# Designing a minibinder for a DUF721 domain-containing protein

The target is a DUF721 domain-containing protein from Bacteroidales.

Target sequence: MKKKDAQPLSDLLSDFLESRDDIRRQLGERRVVKGWHELLGEGVSSYTRAIYFKHGVLYVQLASSVLRAELQMNKENLIKRLNEHAGVPLLRDIVLR

Starting binder: MSLRRLYRAAARVFIDYFRRLGFFDEDEEEDEDEEAEADRRLLRRFFRAFLRLLLRLRRRANQ

The two are predicted to dock like this:
């Protein structure tokens, strides 16, 4: 069995980050945005003109009305997958513009 | 532990943690990506807050 030095720095970091709701929320919001690009792929990313998260809602401006309609039809599944990617259920709705 | 050593150790641990979460990817420097810049700004704020915590703990240990 390894002799234990205190390994406190990495433990302190994770405790610090996970104990603060504001940090967890801000990280989760960034992960939702990253998930938009990762889950939907380059084709959809190339049509994304602006994307931001506010008050549980992801606002996405798309340069294609056909893509917008297609994503609107699959919105509920997309919300579920984005929350799974983020690791926290922050996303309540997506507004496609 | 000296302040320089603490900073270096904290930075290493911090970078490793967030690299595992998908930050600090070495993918592309082709564009000045606004989303990447926002990520860097946010993580810098978190690091400063973490460093302040470490300095408080170091000071208390010296008491």
């Amino acid at each position: 069995m390894k002799k234990k030095d205190a390994q406190p720095l990495s433990d302190l970091l994770s405790d610090f980050l996970e104990s603060r709701d504001d940090i967890r929320r801000q990280l989760g919001e960034r992960r939702v945005v990253k998930g938009w690009h990762e889950l939907l792929g380059e084709g959809v990313s190339s049509y994304t003109r602006a994307i931001y998260f506010k008050h549980g809602v992801l606002y996405v401006q798309l340069a294609s009305s056909v893509l917008r309609a297609e994503l609107q039809m699959n919105k509920e599944n997309l919300i579920k997958r984005l929350n799974e990617h983020a690791g926290v259920p922050l996303l309540r709705d997506i507004v496609l513009r | 532990m000296s302040l320089r050593r603490l900073y270096r150790a904290a930075a290493r641990v911090f970078i490793d943690y967030f690299r595992r979460l998908g930050f600090f990817d070495e993918d592309e420097e082709e564009d000045e990506d606004e989303e990447a810049e926002a990520d860097r700004r946010l993580l810098r704020r978190f690091f400063r807050a973490f460093l302040r915590l470490l300095l408080r703990l170091r000071r208390r240990a010296n008491q």

All structures and binding effects here, however plausible, are computed rather than measured.

## The hydrophobic face and the basic patch

What does F14Y/E35D do to the starting binder, the first parent? Its F14 rests on target L13, while E35 hydrogen-bonds to target H37 and, through its own backbone, to target R30.

Result: Predicted affinity falls, and the parent stays. Y14 still meets target L13, and D35 trades the hydrogen bonds for a salt bridge with R30. The shorter acid or the added hydroxyl could be responsible.

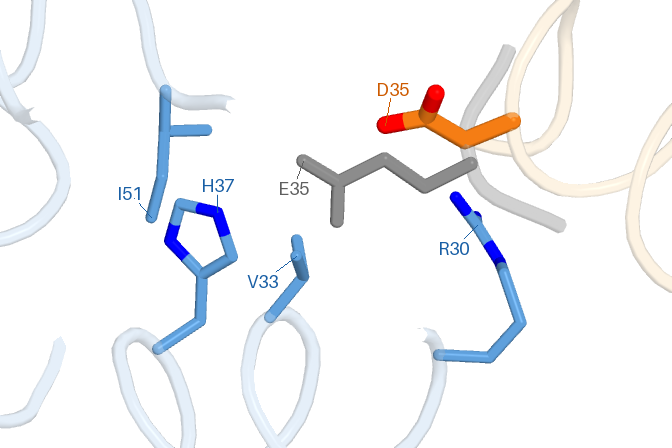
E35D near target R30, V33, H37 and I51, with the old side chain gray, the new one orange and target residues blue. Here and below, any dashes link polar atoms that lie close in one sampled model; the description keeps to bonds found in a majority of the models.

How does A10L/D39G fare? Binder A10 grazes target L9, and D39 forms salt bridges with target R30 and K34.

Result: Computed binding goes down sharply, leaving no reliable model of the complex, and both edits are dropped. Glycine cannot form salt bridges and tends to loosen helices, though crowding by the new leucine may also contribute.

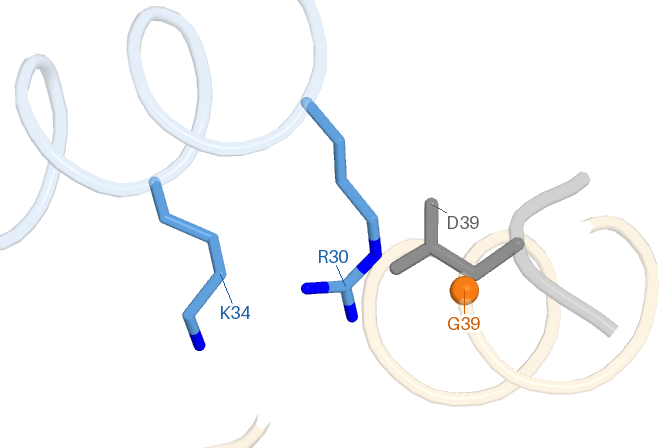
D39G beside target R30 and K34.

What happens with F46I? In the binder's second helix, F46 lies against target I23, Q26 and L27.

Result: Predicted affinity rises, and this variant becomes the parent. I46 keeps target I23 and L27 but leaves Q26, while binder L42 gains contact with L27. A smaller hydrophobic side chain may let the helices settle together more comfortably.

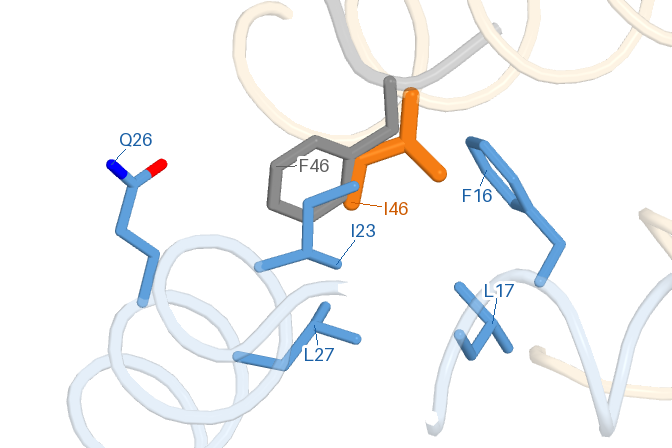
F46I among target F16, L17, I23, Q26 and L27.

What follows from E35Q/A49R? Binder E35 contacts target R30, V33 and H37, and A49 touches target F16.

Result: The pair is expected to enhance affinity and is carried forward. Q35 keeps the backbone hydrogen bond to target R30 and adds one from its side chain. R49 lies along target F16 and I23 and pairs with D22, although it and binder R56 sit near the like-charged target R20. Either edit's new contacts could explain the gain.

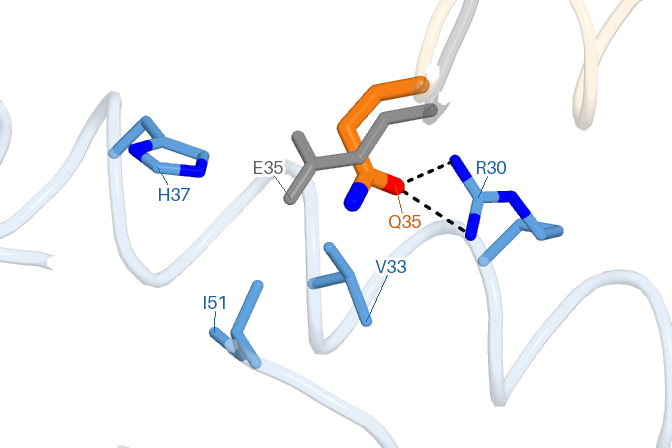
E35Q with target R30, V33, H37 and I51.

## Around target R31, F16 and R30

What does L21Q change? Binder L21, in the first helix, leans on target R31 and hydrogen-bonds to it through the backbone.

Result: Predicted affinity holds steady, so the parent stays. Q21 hydrogen-bonds to target R31 through its side chain, perhaps exchanging one interaction for another of similar worth.

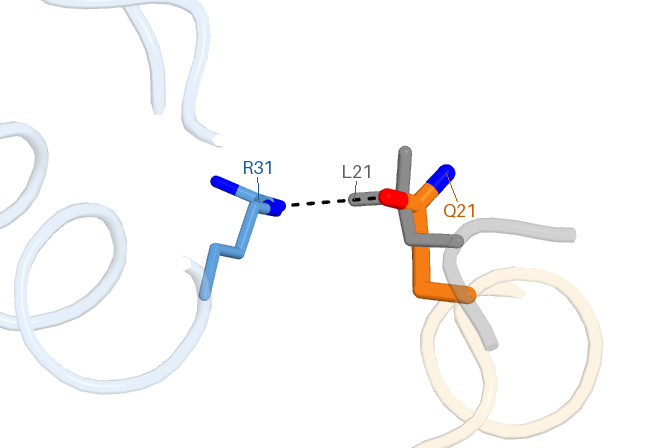
L21Q next to target R31.

How does L53F compare, given that binder L53 sits against target F16?

Result: Computed binding is about the same, and leucine is retained. F53 meets the same target residue, so an aromatic ring seems to add little to the existing hydrophobic contact.

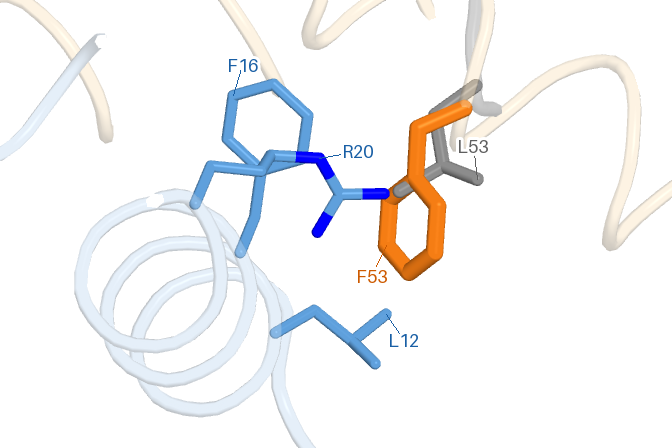
L53F near target L12, F16 and R20.

What is the effect of Q35E/R49P? Binder Q35 hydrogen-bonds to target R30, while R49 contacts target F16, I23 and D22.

Result: This variant is expected to be a weaker binder and is set aside. E35 regains target H37 but loses the side-chain hydrogen bond to R30, and P49 touches only F16. Proline may also distort the second helix, but the effects of the two edits cannot be separated.

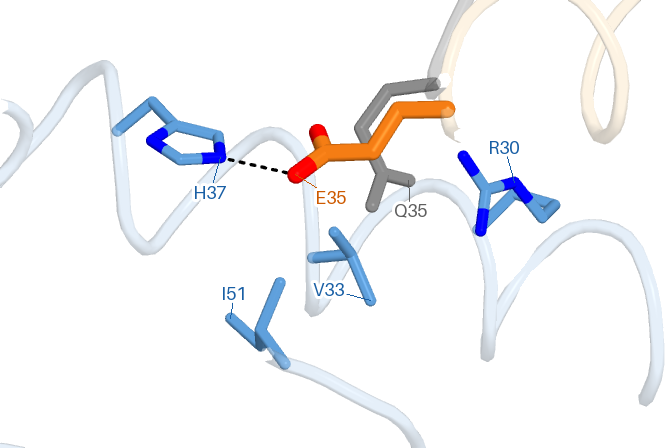
Q35E beside target R30, V33, H37 and I51.

What about L51M, at a second-helix position with no lasting target contact?

Result: Predicted affinity barely moves, and the edit is dropped. Binder M51 also stays clear of the target, which probably explains the indifference.

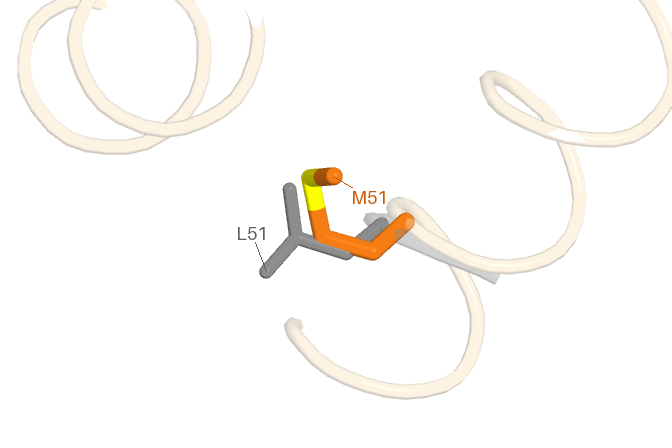
L51M, with no target residue close enough to draw.

What does A38I do? Binder A38, in the second helix, only brushes target R30.

Result: Computed binding goes up, and the edit joins the parent. I38 packs against target R30, plausibly covering the hydrocarbon stretch of that arginine. Binder L21 loses its hydrogen bond to target R31, and L42 its contact with L27. Binder Q35 gains a hydrogen bond to the backbone of target I51, but this also appears in the neutral L21Q, L53F and L51M variants, so the new packing is the likelier cause.

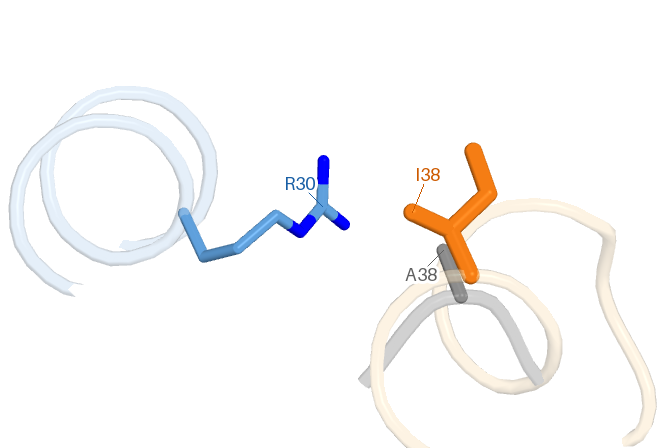
A38I alongside target R30.

## The binder's loop and the polar rim

How does D27E fare? Binder D27 lies in the loop between the helices, without a consistent target partner.

Result: No real change in affinity is expected, and the parent stays. E27 has the same charge and, despite its extra length, finds no partner either.

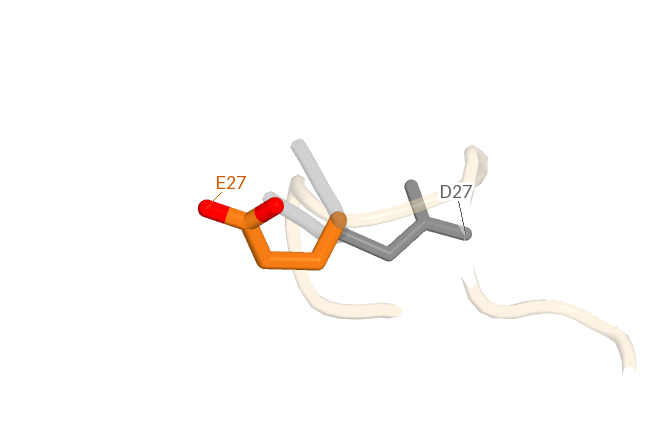
D27E, with no target residue within drawing range.

What does L21Q do in this parent, where binder L21 only skims target R31?

Result: Computed binding stays level, and the edit is left out. Q21 again hydrogen-bonds to target R31. Such a bond may do little more than replace bonds to water.

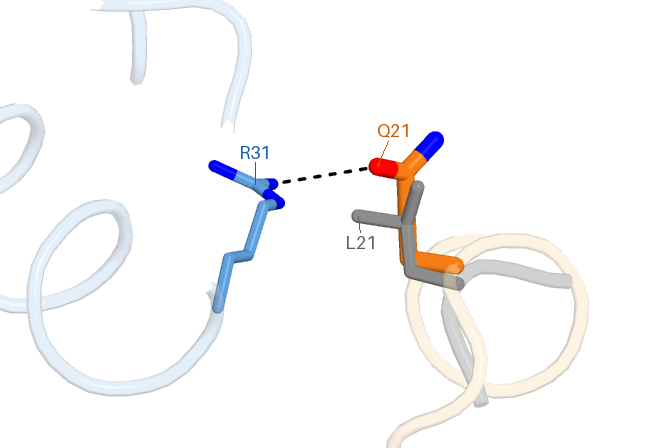
L21Q and target R31.

What comes of reversing a charge with R49E? Binder R49 touches target F16 and I23 and forms a salt bridge with D22, close to R20.

Result: Predicted affinity is essentially unchanged, so arginine remains. E49 keeps target F16 and pairs with R20, while binder R45 takes over target D22. With both charges nearby, the target seems able to accommodate either sign.

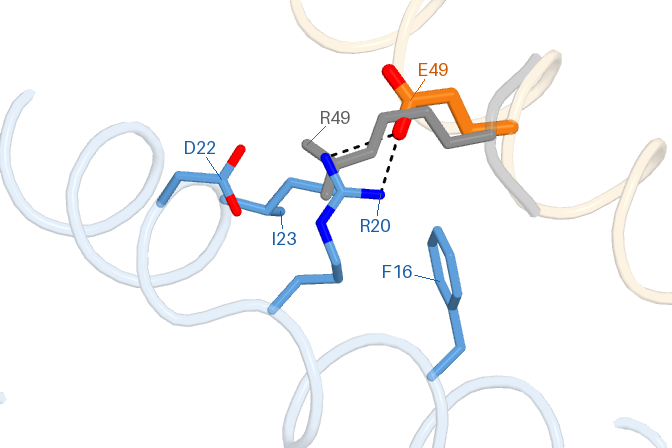
R49E among target F16, R20, D22 and I23.

How does A36E/L53F compare? Binder A36 makes no regular target contact, and L53 rests on target F16.

Result: The variant is expected to bind about as well as the parent and is not adopted. E36 finds no partner and F53 still meets target F16, consistent with an interface that is hardly altered.

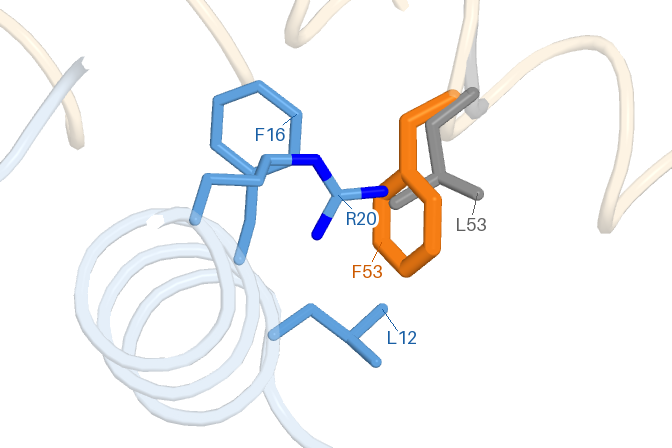
L53F with target L12, F16 and R20.

## Along the target's helices

What happens with A9L/L53F? Binder A9 lightly touches target L9, while L53 contacts target F16.

Result: Computed binding hardly shifts, and the parent stays. The new leucine reaches target D5, A6 and L9, and F53 keeps F16. However, binder V13 loses target L13 and binder R49 loses F16, so gains and losses may cancel.

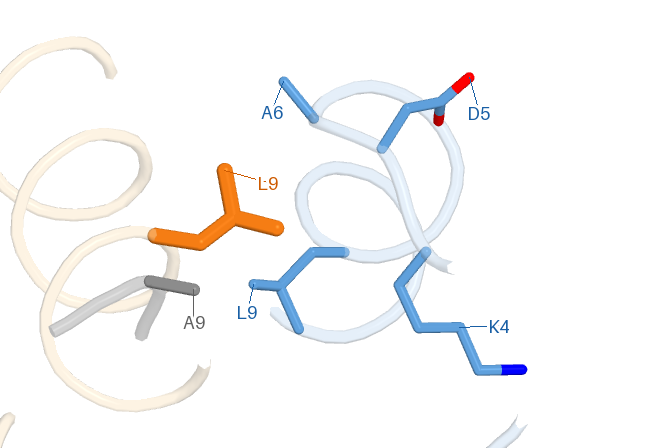
A9L near target K4, D5, A6 and L9.

What does Q35D/I46Y bring? Binder Q35 hydrogen-bonds to target R30 and the backbone of I51, and I46 nestles against target I23 and L27.

Result: The edits are expected to reduce affinity and are discarded. D35 swaps its hydrogen bonds for a salt bridge with target R30. Y46 keeps the hydrophobic contacts and hydrogen-bonds to target Q26. Earlier variants suggest that both the short acid and the bulky ring could be costly.

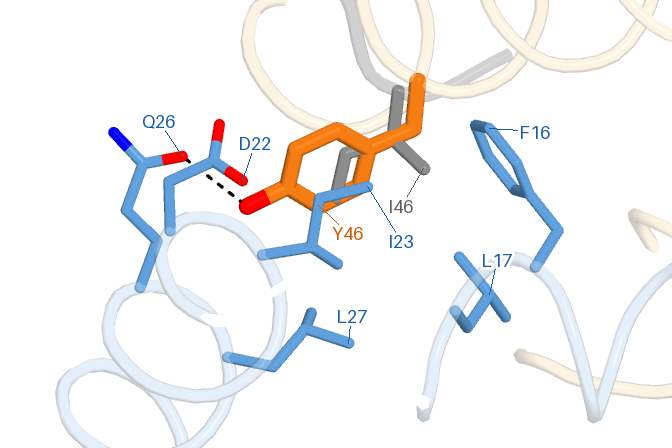
I46Y with target residues including I23, Q26 and L27.

What does A9L do alone, replacing a binder alanine that just reaches target L9?

Result: Predicted affinity remains similar, and alanine stays. The leucine sits against target L9, and binder Y17, F50 and L54 gain contacts, but V13 again loses target L13. The packing appears to be rearranged without net benefit.

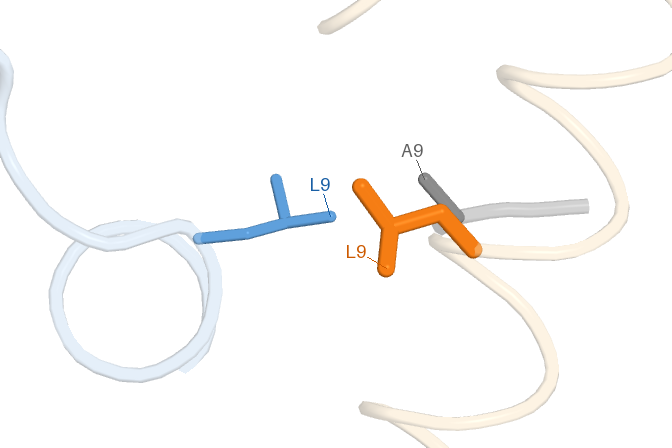
A9L beside target L9.

How does F14L/I46F fare? Binder F14 lies on target L13, and I46 on target I23 and L27.

Result: Predicted affinity falls steeply, no bound arrangement can be trusted, and the parent is kept. There are no contacts to explain the loss. Because the starting binder docks with F46, suspicion falls on F14L or on the combination.

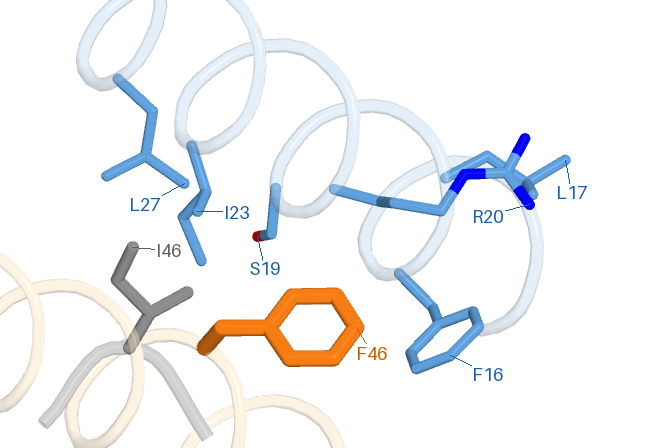
I46F with target residues including F16, I23 and L27.

What does L21Q/L53F do? Binder L21 makes glancing contact with target R31, and L53 leans on target F16.

Result: Computed binding is much as before, and neither edit is kept. Q21 hydrogen-bonds to target R31 and F53 meets F16, as each does alone, with no sign that they reinforce each other.

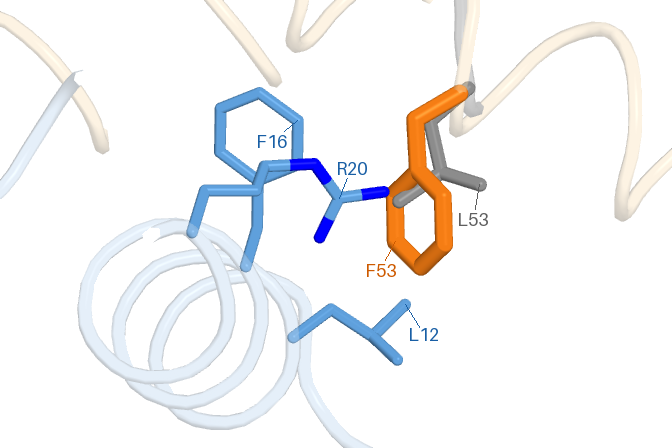
L53F alongside target L12, F16 and R20.

## The whole interface

The best design carries E35Q/A38I/F46I/A49R. It is expected to be a much stronger binder than the starting design, and its interface is modelled with confidence.

Final binder: MSLRRLYRAAARVFIDYFRRLGFFDEDEEEDEDEQAEIDRRLLRRIFRRFLRLLLRLRRRANQ

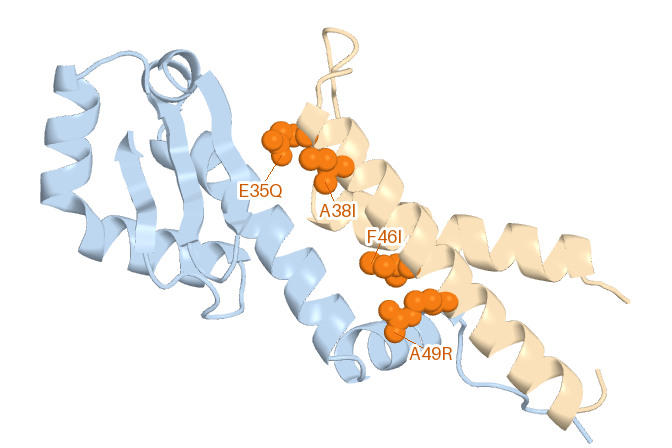
The final complex, with the target pale blue, the binder pale orange and side chains that differ from the start as orange spheres.

The predictions favor a continuous hydrophobic face. Binder V13, F14, Y17 and F18 in the first helix, with I46, F50, L53 and L54 in the second, cover the target's L9, L12, L13, F16, L17, I23 and L27. Isoleucine is preferred to phenylalanine at binder position 46, while position 53 accepts leucine or phenylalanine.

Around target R30 and K34, the favored binder combines hydrophobic packing from F23 and I38, an acid at 39 and a neutral, hydrogen-bonding glutamine at 35. Of these, only I38 is supported by an edit made alone. Binder position 49 accepts arginine or glutamate, each touching target F16 and finding a charged partner.

The predictions argue against replacing binder F14, or placing aspartate at 35, glycine at 39 or proline at 49, although each warning rests on paired edits. The edits tried at binder positions 9, 21, 27, 36 and 51 bring no clear predicted benefit, even when they add contacts.